Mutations in a minibinder against a Turicibacter DUF2935 domain-containing protein

The target was a DUF2935 domain-containing protein from Turicibacter.

Target sequence: MMNDQRYVTLSLELHLYFLRIMKEHSLFLEAGFTPQDSGLAYEAEQYKCEFEKLLAYTVGVSNGIIRPNVLNSGELITEFTFGTEAKTQMFTGIEINSSITNIEAGLYSGTNPLVSPNLVNYG

Starting binder sequence: MSKSKKADMLLFAMDMDILMAEKIPGFAPELVEEVKRAAGGKEELVKRLKKFAKENREDVKEFLDEYPFYSPFKEMFGL

Backbone model:
């Protein structure tokens, strides 16, 4: 079914984008809490780990599905993401699973792209 | 878990993401609306989520326990 294939591709693209953003925001929240807010920092760390797990799973099943313009947009990761994650972990002491970023960087696009939303405009 | 069941759980999580993303002002609104149209509209999306949760209660409960971020959906699913 053409609609099912289009739906799966678009939903997977949204899912990848959503999870990456939520993971990064959870990290930013965790790094921003003071010691007096340790309960909130703990909660942010739990969400970060949840999003990392789900993102890793999603990335692992995304090869050959995502449209070329989405993968090349820079909205999921950039050439600087590895370095940024390494520096953030060093500065904050908060563990970041950079193997997810490595897998994302190696994703290849689908061979028959569908009609594209303009993902570039989602930022 | 079978390949078909894993794919179904992924689609389930993606459907929940659509509803979560729609509540975030300015978050990818054109993509969210396009995905909602591809799903057959919000009403069909919610109907599909409830049907899946009813038919897969144990798996859905396990997913929501593993991913508490999605725990607000427990009310929708009667869990």

All complexes were modelled, and their effects on binding were computed rather than measured.

1. The first candidate carried p.Glu34Ala in the binder's second helix, where the glutamate formed a salt bridge with target Arg6 and rested against target Leu10. The result was a predicted loss, and the starting design remained the template. No reliable binding arrangement emerged, but alanine probably lacked both the charge and the reach for those contacts.

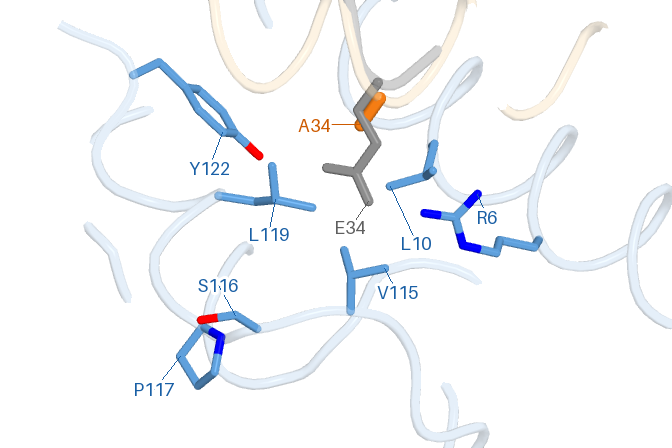
The p.Glu34Ala site near target Arg6 and Leu10, with the old side chain in gray, the new one in orange and target residues in blue. Only one of the repeated predictions is pictured each time, with dashes for its possible hydrogen bonds; the discussion ignores those that don't recur across predictions.

2. The mutation p.Glu34Ile replaced the same partner of target Arg6 and Leu10 with a branched hydrocarbon. It was expected to reduce affinity and was dropped. The binder's placement was again uncertain, suggesting that nonpolar bulk could not stand in for the salt bridge.

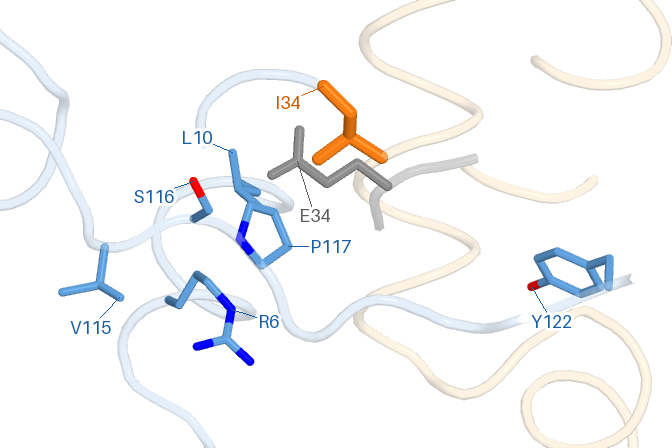
The p.Glu34Ile site with target Arg6 and Leu10.

3. In the fourth helix, p.Glu66Tyr changed a glutamate that paired with target Lys53. A predicted loss followed, and the template stood. The complex could not be modelled with confidence; a neutral ring was presumably a poorer partner for lysine than a carboxylate.

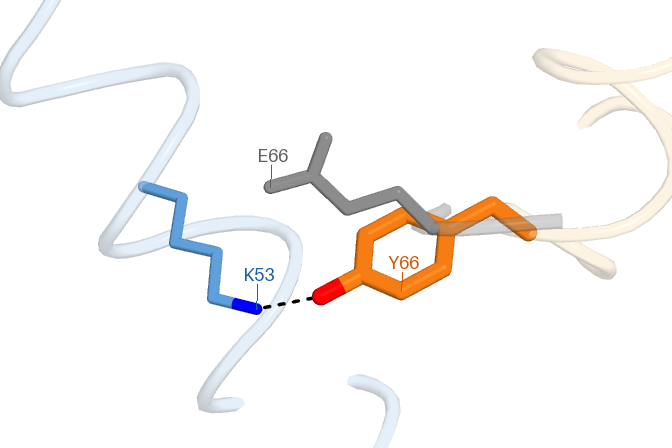
The p.Glu66Tyr site with target Lys53.

4. Binder Asp17, in the first helix, hydrogen-bonded to target His15 and lay against both that residue and Phe18. Its mutation, p.Asp17Thr, gave a predicted gain and entered the template. Threonine preserved all these contacts, although binder Met20 lost touch with target Phe18. A neutral hydroxyl may have supplied the hydrogen bond without the cost of partly burying a charge beside an aromatic ring.

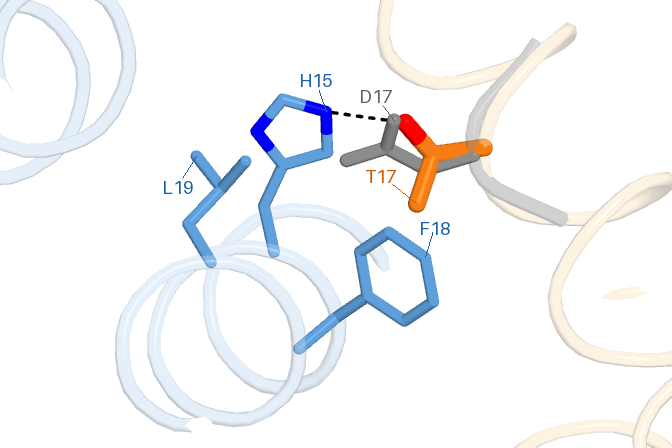
The p.Asp17Thr site with target His15, Phe18 and Leu19.

5. The mutation p.Tyr67Asp fell in the loop after the fourth helix, where tyrosine lay across target Glu50, Lys53 and Leu54. It was expected to reduce affinity sharply and was discarded. No dependable model of the complex was obtained. Aspartate probably sacrificed the ring's broad contact surface while bringing a negative charge close to target Glu50.

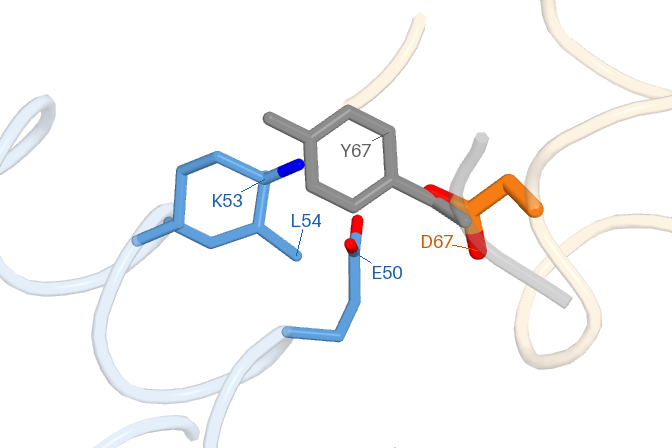
The p.Tyr67Asp site with target Glu50, Lys53 and Leu54.

6. With p.Thr17Trp, an indole replaced the threonine that hydrogen-bonded to target His15 and touched Phe18. The predicted loss was large, and threonine stayed. The binding geometry was unresolved, but tryptophan was plausibly too bulky for a site that had accommodated short polar side chains.

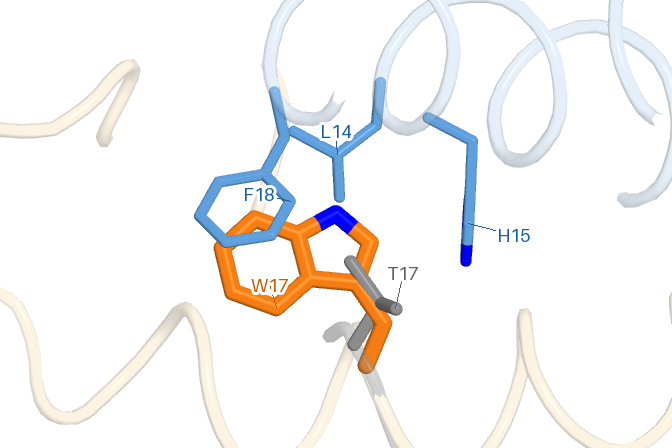
The p.Thr17Trp site with target Leu14, His15 and Phe18.

7. The mutation p.Glu34Lys reversed the charge of the residue contacting target Arg6 and Leu10. This candidate was set aside with a large predicted loss, and its position on the target was uncertain. Repulsion from the arginine was a likely cause, and together with the alanine and isoleucine results it pointed to a need for negative charge here.

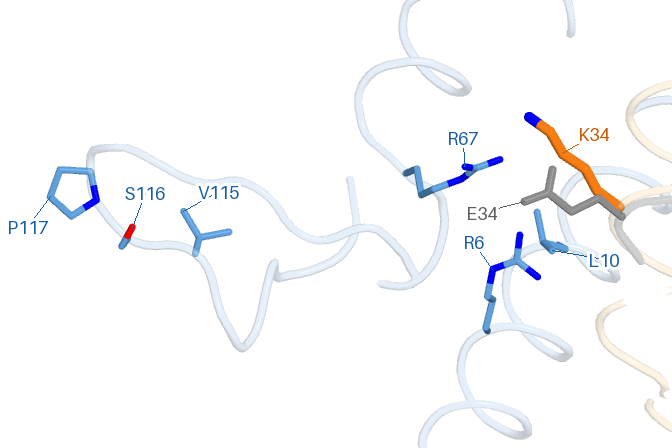
The p.Glu34Lys site with target Arg6, Leu10 and Arg67.

8. One helical turn further along, p.Ala38Glu lengthened a residue that touched target Tyr7. Predicted affinity was essentially unchanged, so alanine was retained. The glutamate formed a salt bridge with target Arg6 and also met Tyr7 and Leu10, while binder Ile18 and Val35 gained contact with that tyrosine. A second acid may have added little because binder Glu34 already served the arginine.

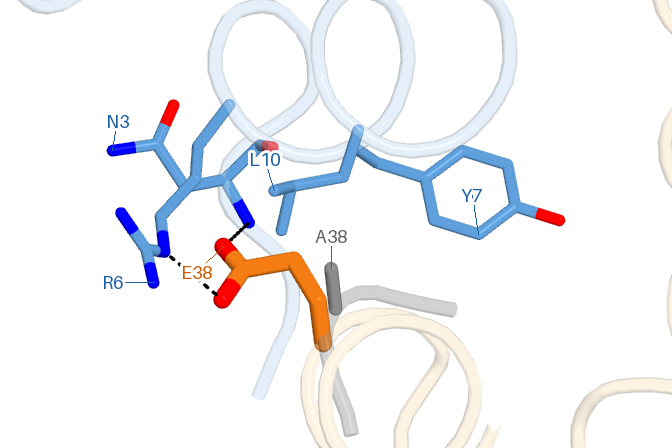
The p.Ala38Glu site with target Asn3, Arg6, Tyr7 and Leu10.

9. The mutation p.Thr17Val exchanged the hydroxyl of the threonine beside target His15 and Phe18 for a methyl group. It was expected to reduce affinity greatly and was not kept. No trustworthy arrangement was found. Since valine and threonine have nearly the same shape, the comparison implicated the hydrogen bond to the histidine, which aspartate had also provided.

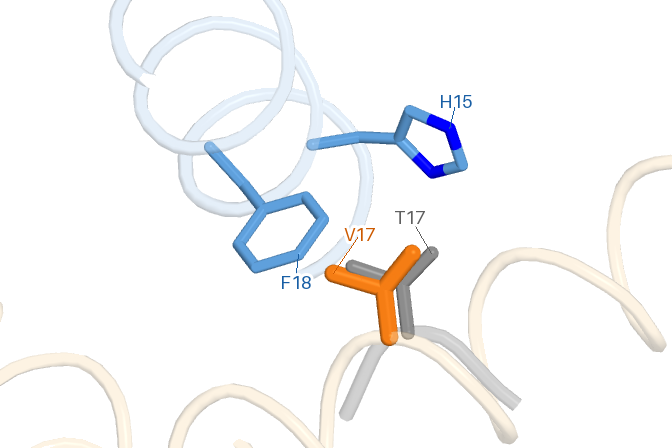
The p.Thr17Val site with target His15 and Phe18.

10. Early in the first helix, p.Lys6Asn altered a lysine that only grazed target Tyr57 in the current template. The predicted effect was neutral, and lysine remained. The new residue made a backbone hydrogen bond to the tyrosine, and binder Phe63 came against target Leu54. Such a bond does not require asparagine, which may explain the lack of benefit.

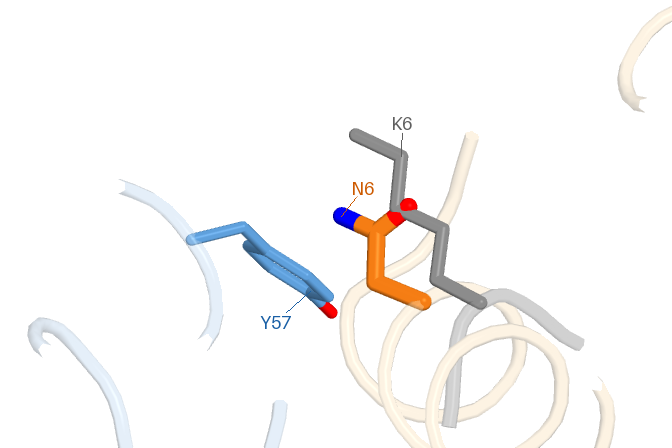
The p.Lys6Asn site with target Tyr57.

11. In the third helix, p.Arg48Leu removed an arginine that hydrogen-bonded to target Tyr7. The candidate showed a predicted loss and went no further. Leucine merely brushed target Met1 and Met2. New contacts elsewhere, from binder Leu10 to target Val61 and from binder Ile18 and Val35 to target Tyr7, apparently did not make up for the missing polar interaction.

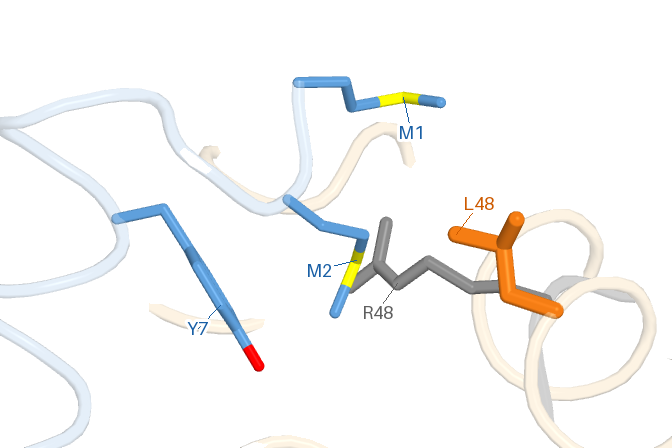
The p.Arg48Leu site with target Met1, Met2 and Tyr7.

12. The mutation p.Lys6Leu placed a nonpolar residue where lysine skimmed target Tyr57. It was expected to reduce affinity, leaving the template as it was. Leucine did settle against the ring, so the contacts did not explain the outcome. As asparagine had been tolerated, this peripheral position may have favored a polar side chain.

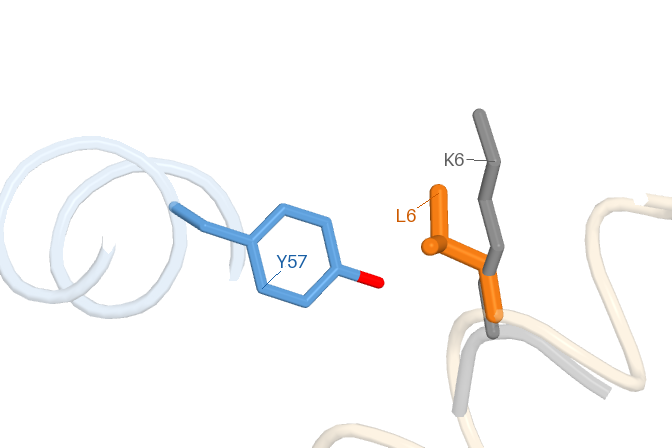
The p.Lys6Leu site with target Tyr57.

13. Binder Leu11, in the first helix, made only marginal contact with target Tyr7 and Val8. The candidate with p.Leu11Phe produced a predicted gain and became the template. Phenylalanine lay against both residues, and binder Phe63 gained contact with target Leu54. The longer side chain probably covered a hydrophobic surface that leucine had scarcely reached.

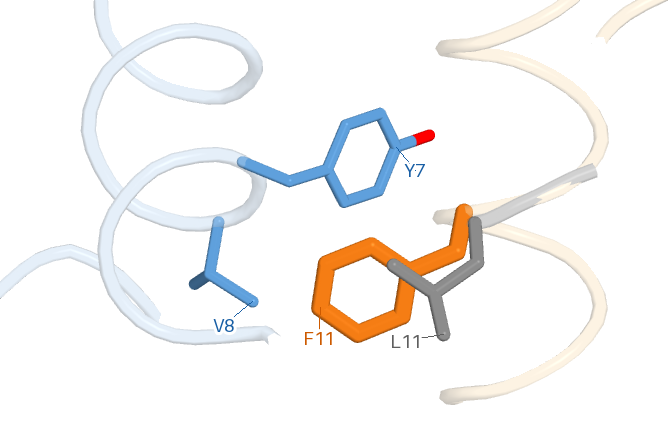
The p.Leu11Phe site with target Tyr7 and Val8.

14. In the same helix, p.Ala13Ser added a hydroxyl to a residue just within reach of target His15. It was expected to enhance affinity and was carried forward. Serine only brushed target His15 and Leu54. Binder Leu10 gained contact with target Val61, while binder Arg37 approached the like-charged target Arg6. These changes offered no clear explanation, although a hydroxyl might have suited the histidine's surroundings.

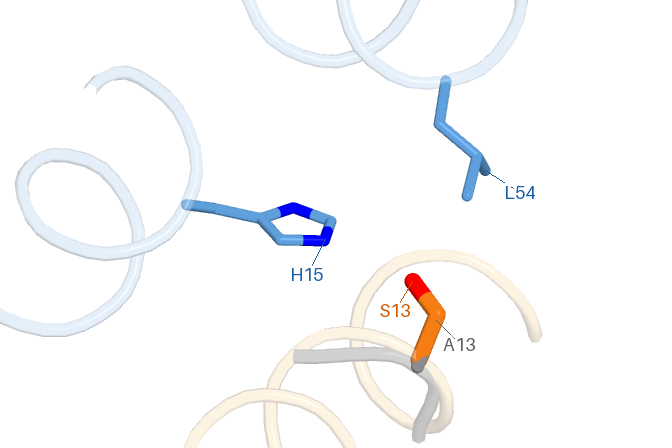
The p.Ala13Ser site with target His15 and Leu54.

15. At the start of the fifth helix, p.Pro68Thr replaced a proline resting against target Glu50. Another predicted gain resulted, and the mutation joined the template. Threonine kept that contact and hydrogen-bonded to the glutamate through both backbone and side chain. Proline has neither a backbone NH nor a hydroxyl, so these donors were the likely advantage. Elsewhere, binder Ser13 now hydrogen-bonded to target His15, and binder Met20 met target Phe18 as binder Ala21 and Phe69 withdrew from it.

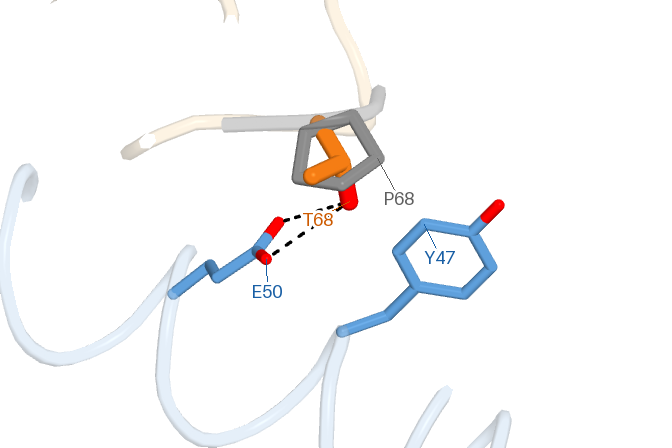
The p.Pro68Thr site with target Tyr47 and Glu50.

16. The mutation p.Ala38Glu was tested on the updated template, in which the alanine touched target Arg6 and Tyr7. It made no appreciable difference to predicted affinity and was left out. Glutamate kept both contacts and again formed a salt bridge with the arginine, while binder Leu31 gained contact with target Leu10 and Glu13, and binder Val35 lost target Leu14. The extra ion pair appeared redundant in both backgrounds.

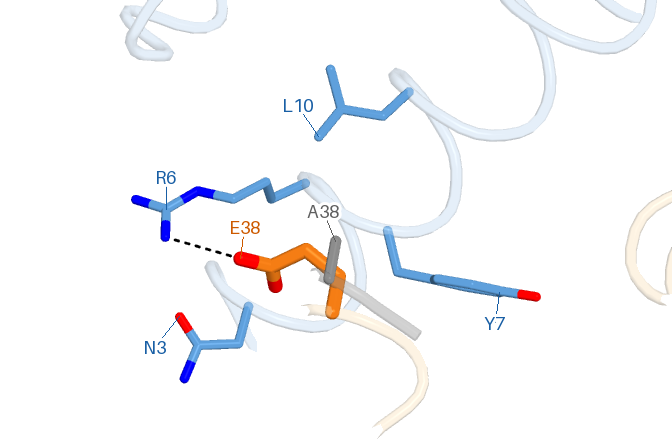
The p.Ala38Glu site with target Asn3, Arg6, Tyr7 and Leu10.

17. In the first helix, p.Asp15His changed an aspartate that hydrogen-bonded to target Tyr7. Aspartate was retained after a predicted loss. Histidine preserved a hydrogen bond and added contact with the tyrosine, as did binder Ile18 and Val35, so the contacts alone did not account for the result. A carboxylate may have been the better acceptor for the phenolic hydroxyl.

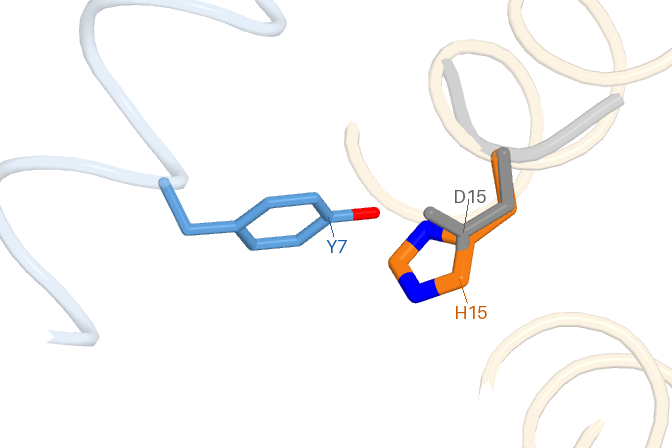
The p.Asp15His site with target Tyr7.

18. The mutation p.Phe11Met substituted a flexible chain for the ring, which in this template lay against target Val8. Predicted affinity held about level, and phenylalanine stayed. Methionine reached both target Tyr7 and Val8. Considered alongside leucine, it suggested that hydrophobic reach mattered more than aromatic character.

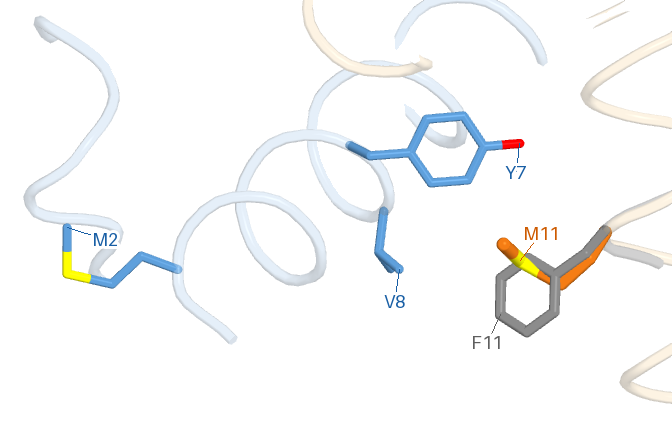
The p.Phe11Met site with target Met2, Tyr7 and Val8.

19. In the second helix, p.Leu31Lys introduced a charge where leucine touched target Leu14 and Tyr122. It was expected to enhance affinity and was adopted. Lysine gave up those contacts and formed a salt bridge with Glu75 in a target loop. Engaging this acidic residue probably outweighed the lost nonpolar contact.

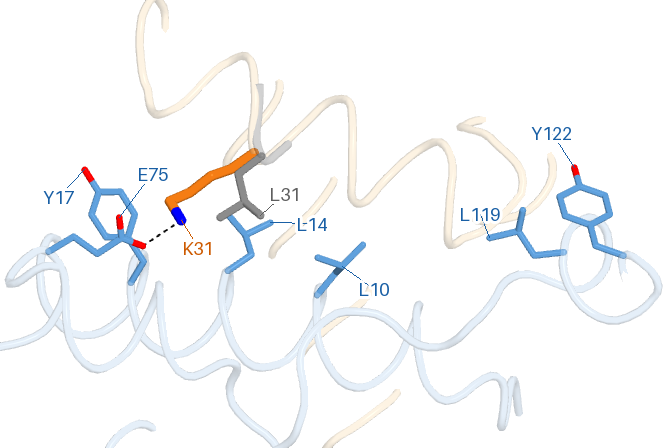
The p.Leu31Lys site with target Leu14, Tyr17, Glu75 and Tyr122.

The best design overall carried p.Leu11Phe/p.Ala13Ser/p.Asp17Thr/p.Leu31Lys/p.Pro68Thr. It showed a large predicted gain over the starting binder, and its interface was modelled with confidence.

Final binder sequence: MSKSKKADMLFFSMDMTILMAEKIPGFAPEKVEEVKRAAGGKEELVKRLKKFAKENREDVKEFLDEYTFYSPFKEMFGL

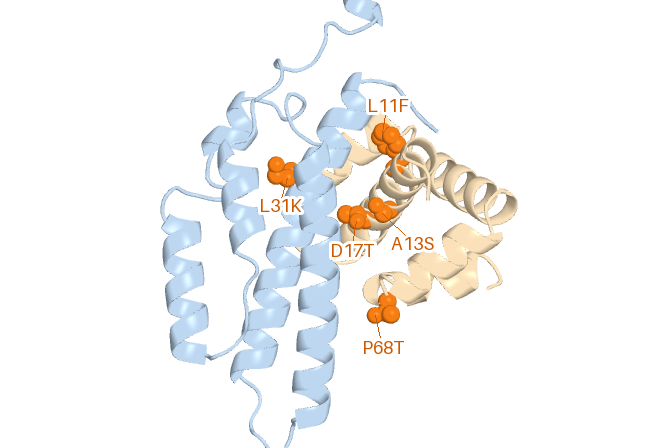
The whole final complex, with the target in pale blue, the binder in pale orange and side chains differing from the start as orange spheres.

The predictions favored a binder that combined broad nonpolar contact with a few well-matched polar groups. Around target His15, they favored small hydrogen-bonding residues at binder positions 13 and 17, with threonine the best tested at 17. Near target Tyr7, they favored a long hydrophobic residue, phenylalanine or methionine, at position 11, together with Asp15 and Arg48, although the arginine's contact was absent from the final model.

The preferred charges were complementary: binder Glu34 for target Arg6, Glu66 for target Lys53, and Lys31 for target Glu75. Target Glu50 was best served by hydrogen-bond donors at binder position 68, next to a broad ring at 67. Binder Met14, Ile18, Phe27, Val35, Phe69 and Tyr70 supplied much of the remaining nonpolar contact with the target's helices, but their individual importance was not tested.

The predictions disfavored removing or reversing the charge at binder position 34, putting tyrosine at 66 or aspartate at 67, placing a bulky or purely nonpolar residue at 17, and using leucine at 6. Additional contacts did not by themselves bring a predicted gain, as histidine at 15 and a second acid beside target Arg6 both showed.